# Side-chain changes in a minibinder against a metagenomic tail protein

The target was a tail protein from metagenomes, possibly a single domain of it: MTVKIKSLSDGQLAATKGTLYTAPAATQTIIKSITLVNTNTTAETVNLYFTASGGTSRRIIPKNTSLPAGALLVMDNEVTLEAADIIEGDSTTTSVTDFVISGVENS

The starting design was a 76-residue minibinder: SEPLTPAERRMAREIIAALRRNGDDMAAFARSEEGQELLRRAREELGMPKMIIMPAMTPENLAATFRNYRRERERQ

Backbone model:
């Protein structure tokens, strides 16, 4: 059986911590990669979080990581989500930092 | 400064070529299947750390970024 990694979610970060991806019901998700692209002309401060269902947000990249203008951040640390677990994120300025979350959904 | 390896040069050129095919739009590159595959290949072929930051760049600067991460790994 060949595991195929696919785009699970994409969008833009907000200035207030927000949900980027929710693992579907009856699904175990393995996050294989998260990329962030700062499309602004100044540096952005970014954060990414794992939050278990009913739990507290925990950072999965260093707190307040500086992402220079036009730069790409690649986070390849695998994160396993059970159903209803979420990935959250924020950046200094709303709607200037694109995200792509890639991985595998096993249901 | 430490020399660039052929693998670093080749991967940097491939990524920059793909960025050019996406209209020099890093966000479009990152959303594309080609971009995601190239990033996965860069990690595997160059042994990059779990998190890297690639500034907006030329092939030479990207290759140097890969070299600098390799040097940091080898220091540890």

All structures and all effects on binding described here were computed, and none was measured.

## The helices facing the target's strands

The first step, A27V/A30V in the binder's second helix, was predicted to be harmless, and the starting design remained the running best. V27 rested against the target's V37 and D98 as alanine had, while V30 turned glancing contacts with target T35, L72 and V100 into firmer ones. Binder R31 gained a salt bridge to target D10, but Q36, L39 and I52 lost contacts, perhaps cancelling any benefit.

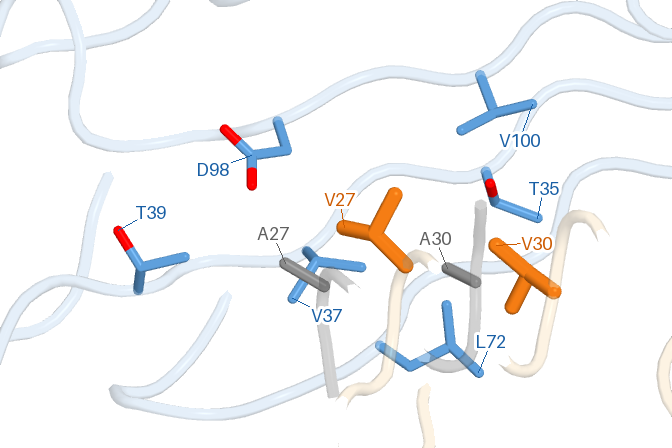
A27V/A30V, with old side chains in gray, new ones in orange and target residues, including T35, V37, L72 and D98, in blue. Dashes in these pictures mark polar contacts in a single prediction; a bond that most other predictions lack is treated as absent in the text.

In the third helix, Q36F/R40I was predicted to be harmful. Q36 had formed a hydrogen bond with the target's S102; phenylalanine lay against I5, S33 and S102 but could not supply that bond. The long R40 side chain had reached target I5, whereas isoleucine found no steady partner. Either loss could explain the result.

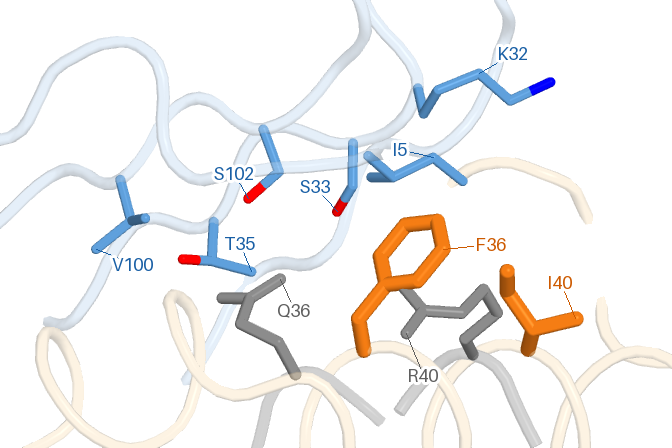
Q36F/R40I near the target's I5, S33 and S102.

A30S/R31H was also predicted to do harm. Serine, like alanine, only brushed the target. Histidine touched target D10 and V100 but gave up the salt bridge from R31 to D98. Being shorter and mostly uncharged, it is a poor substitute for arginine beside an aspartate, which makes it the likelier cause.

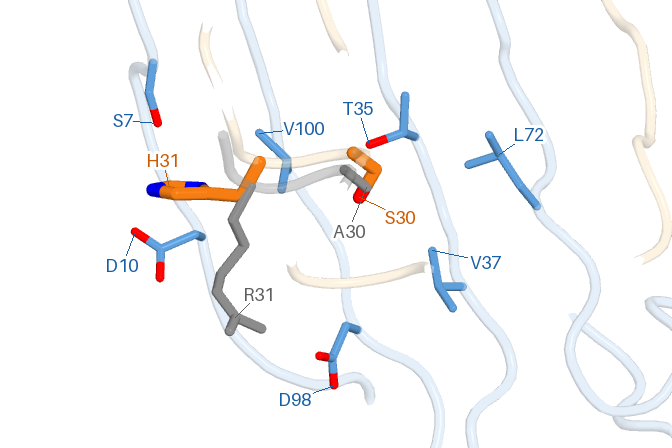
A30S/R31H with the target's D10, T35, D98 and V100.

The prediction for M26Y/Q36R was harmful. Tyrosine retained the contacts of M26 with the target's V37 and L72, but arginine lost the hydrogen bond to S102 and merely grazed the surface. Binder A27, L39 and R43 also lost contacts, suggesting that the larger side chains unsettled the helices.

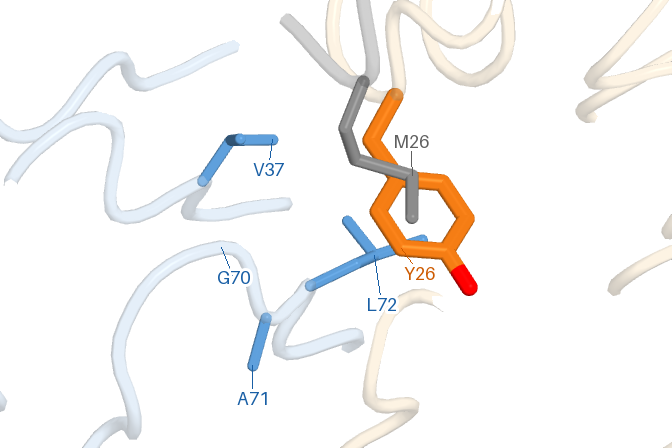
M26Y beside the target's V37 and L72.

A27L/A30M was predicted to be very harmful. The variant could not be placed on the target with confidence, so its contacts are unknown. Both alanines had faced the surface around target V37. Since a pair of valines had been tolerated, the longer side chains probably exceeded the room available.

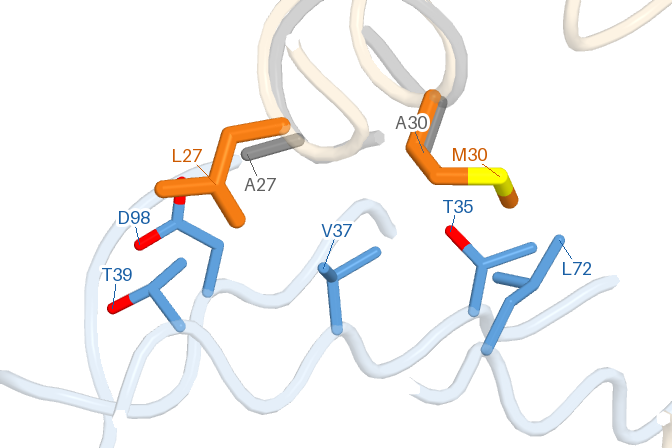
A27L/A30M laid onto the earlier design's pose, near the target's T35, V37 and L72.

## The binder's strand and the loop before it

L39D/M54T was likewise predicted to be severely harmful and gave no reliable model of the complex. Binder L39 had covered the target's L72 and V74, while M54, in the binder's strand, had met L72 through both side chain and backbone. Aspartate would put a charge against this hydrophobic patch and threonine would cover less of it, both plausible costs.

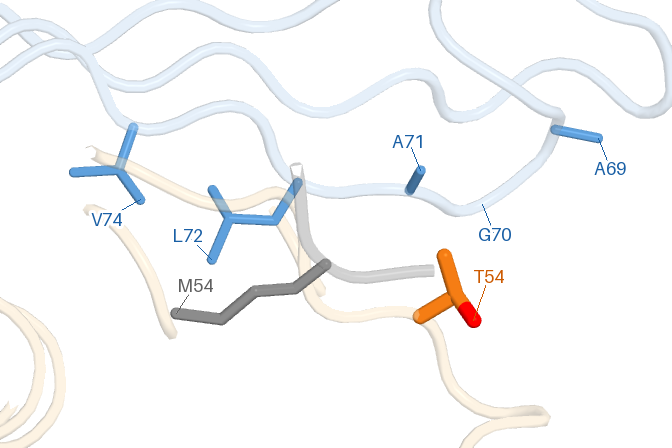
M54T laid onto the earlier design's pose, near the target's L72 and V74.

For K50N/M54H, the predicted effect was harmful. The binder shifted, and the backbone hydrogen bonds from position 50 to target D76 and from position 54 to L72 disappeared. N50 now touched target M75, and H54 touched P68. Binder M51 and I53 made new backbone bonds to V74 and L72, as though the strand had slipped by one residue. The helices also lost contacts with target D98 and S102.

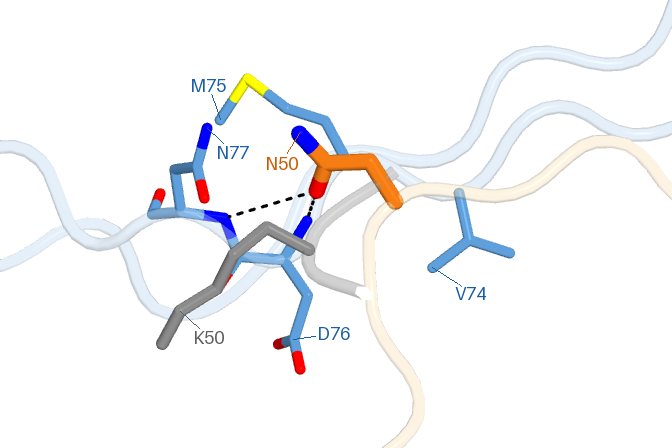
K50N beside the target's M75, D76 and N77.

The single change M48L was predicted to be helpful and became the running best. Neither methionine nor leucine at this loop position touched the target steadily, so the contacts do not explain the gain. Leucine may have steadied the loop leading into the strand.

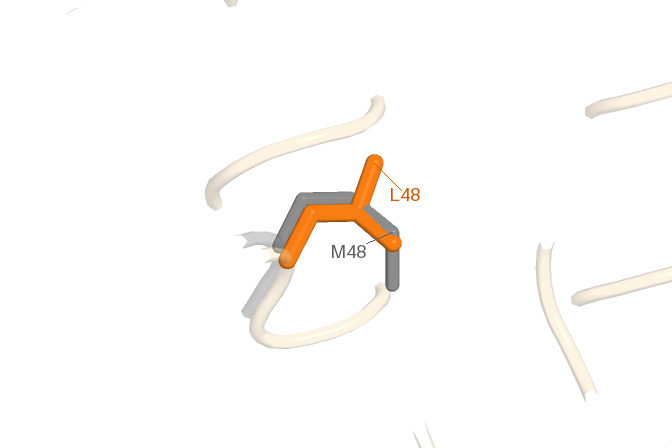
M48L, with no target residue close enough to be drawn.

## The surfaces around target D98 and L73

Added to that design, I15M/A27T was predicted to be helpful and was carried forward. Position 15, in the first helix, stayed clear of the target. Threonine gave up alanine's contact with target V37 but formed a hydrogen bond with D98. Binder R31 moved its salt bridge from D98 to D10, and A30 settled against target T35. The new bond may have contributed, but the two changes were not separated.

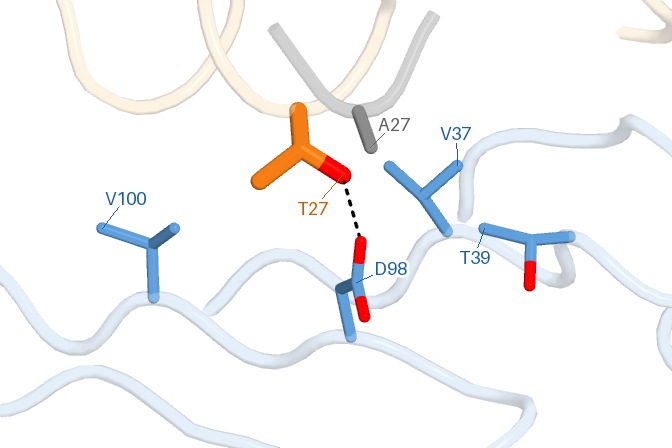
A27T near the target's V37 and D98.

Against this running best, M26V/I53F was predicted to be strongly harmful. Valine still touched the target's V37 and L72, and phenylalanine added T65 to the L67 and L73 contacts of I53. The only loss was between binder A56 and target G70. The contacts explain little of so large an effect, although the ring may have fitted poorly beside the paired strands.

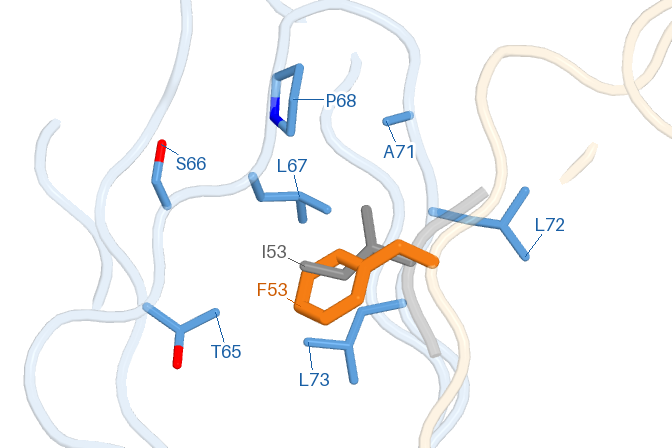
I53F among the target's T65, L67 and L73.

Considerable harm was predicted for T27D/M51Q as well. Aspartate replaced the hydrogen bond to target D98 with a negative charge close to another. M51 had spanned the target's hydrophobic I61, P62 and L73, of which the polar glutamine retained only I61. Binder A30 and A56 lost contacts too. Both charge repulsion and poorer hydrophobic cover probably counted.

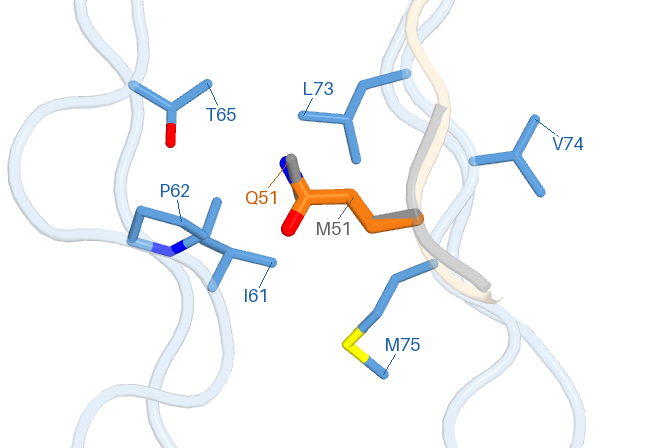
M51Q facing the target's I61, P62 and L73.

T27N/I53T was predicted to be very harmful. Asparagine preserved the hydrogen bond to target D98 and also touched V37. Threonine, smaller and more polar than isoleucine, only skimmed target L67 and L73, and binder A56 again left G70. The weakened contact at position 53 seems the more likely cause.

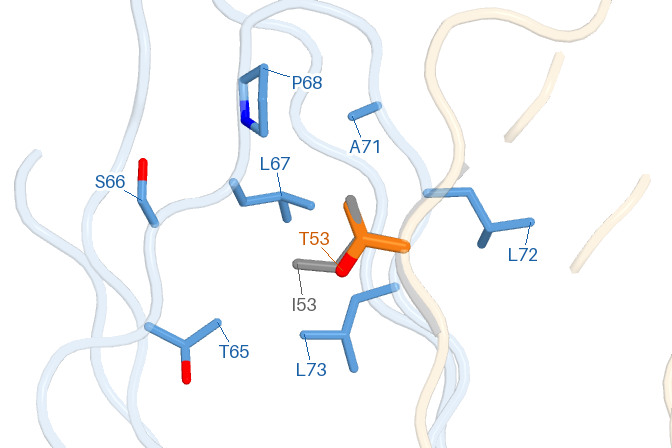
I53T near the target's L67 and L73.

The next step, T27A/M54I, was predicted to be helpful and replaced the running best. The restored alanine exchanged the hydrogen bond to target D98 for contact with V37, so that bond was dispensable. M54 had by then retained only its backbone bond to target L72; isoleucine kept it and added side-chain contact. Its branched shape also suits a strand, which may have helped. Binder R31 returned to D98, Q36 bonded to T35 and R40 reached I5, while A30 left T35 and R31 left V100.

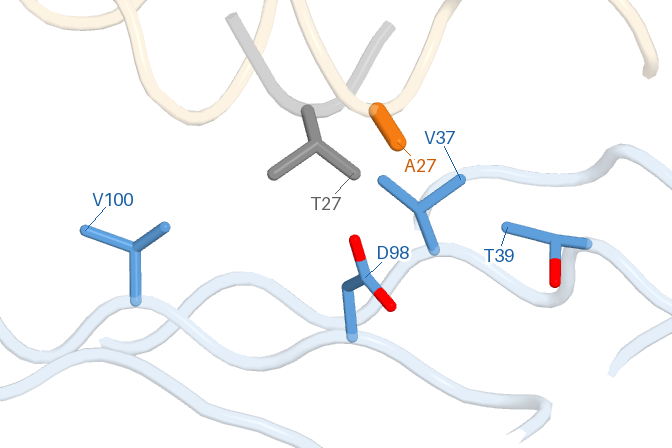
T27A beside the target's V37 and D98.

R31E/A56N was predicted to be highly harmful. Glutamate touched target V100, but replaced the salt bridge to D98 with a negative charge near both D10 and D98. In the loop after the strand, asparagine lost the faint contacts of A56 with target G70 and A71. Repulsion at position 31 is the readier explanation, consistent with the earlier result for histidine.

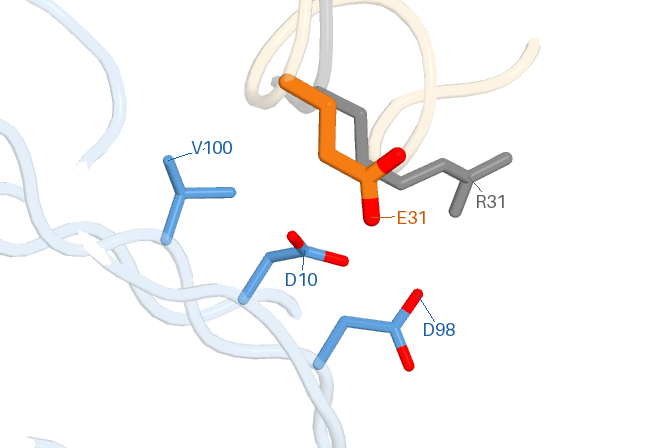
R31E near the target's D10, D98 and V100.

A helpful effect was predicted for L19F/M51L, which became the running best. Position 19 made no steady target contact with either side chain. L51 kept methionine's contacts with target I61, P62 and L73 and extended them to M75. Fuller hydrophobic cover would fit the poor result with glutamine, though F19 could also have acted within the binder.

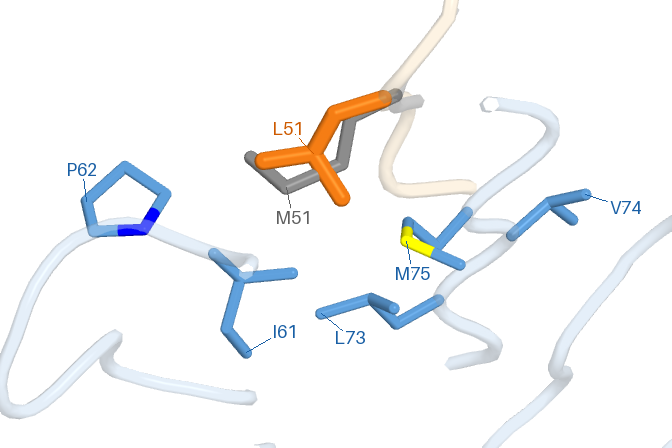
L51, from the M51L change, against the target's I61, P62, L73 and M75.

## Binder positions near target V37 and N77

The step A7S/M26S was predicted to be harmful. Position 7 was away from the target before and after. M26 had lain across the target's V37 and L72, whereas serine just brushed V37 and G70, probably leaving that hydrophobic surface poorly covered.

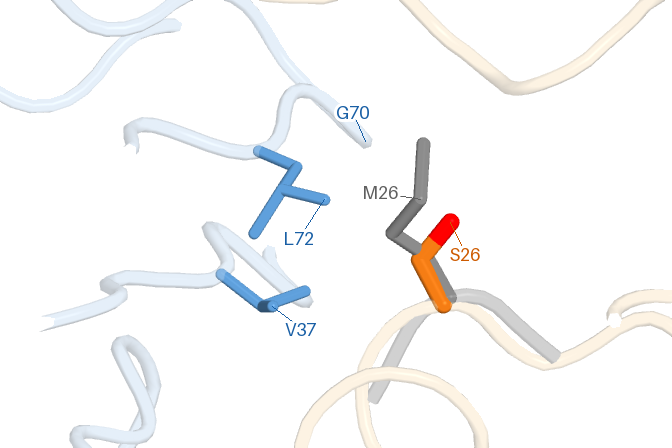
M26S near the target's V37, G70 and L72.

M26L/K50W was predicted to be harmless, and the running best stood unchanged. Leucine preserved the contacts with target V37 and L72. Tryptophan kept the backbone bond to D76 and the contact with N77, and also reached I61 and M75. Binder R43 gained a hydrogen bond to the D76 backbone, while A27 lost V37. The broader contact brought no clear predicted gain.

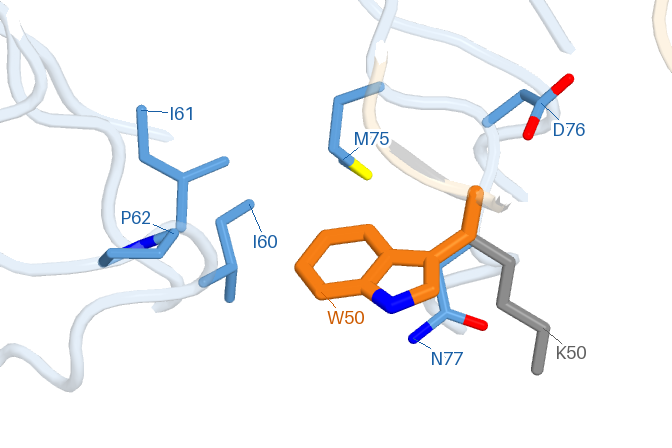
K50W beside the target's I61, M75, D76 and N77.

## What the target wants from a binder

The best design overall carried I15M, L19F, M48L, M51L and M54I. Its interface was modelled with confidence, and it was predicted to bind far better than the starting design.

Its sequence was: SEPLTPAERRMAREMIAAFRRNGDDMAAFARSEEGQELLRRAREELGLPKLIIIPAMTPENLAATFRNYRRERERQ

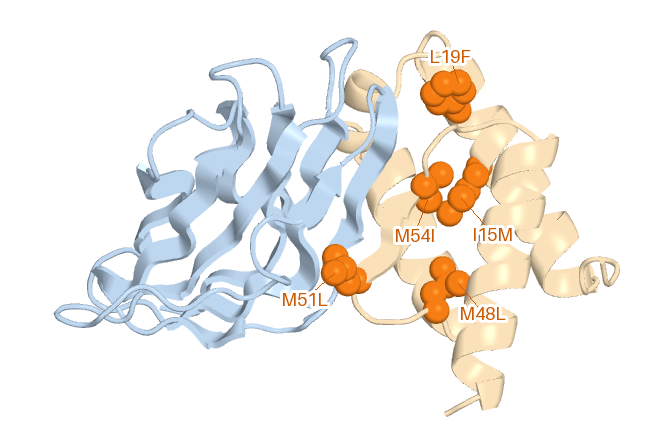
The final complex, with the target in pale blue, the binder in pale orange and side chains that differ from the start as orange spheres.

The predictions favored a binder strand paired with the target's L72, V74 and D76 through the backbone of positions 54, 52 and 50. Aliphatic side chains suited this strand: L51 over target I61, P62, L73 and M75, I52 against V74, I53 against L67 and L73, and I54 against L72. From the helices, methionine or leucine at 26 covered target V37 and L72, and L39 covered L72 and V74.

Around this hydrophobic centre, the predictions favored small residues at binder positions 27 and 30, arginine at 31 beside the target's D10 and D98, and glutamine at 36 for hydrogen bonds to T35 and S102. Binder R40 reached target I5, and R43, never varied, formed a salt bridge with D76. Positions away from the target could also matter, as M48L showed.

Most changes came in pairs, so the individual warnings are inferences. The predictions argued against acidic residues near target D98, long side chains at 27 and 30, polar replacements at 26, 39, 51, 53 and 54, and aromatic bulk at 53, even where it added contact.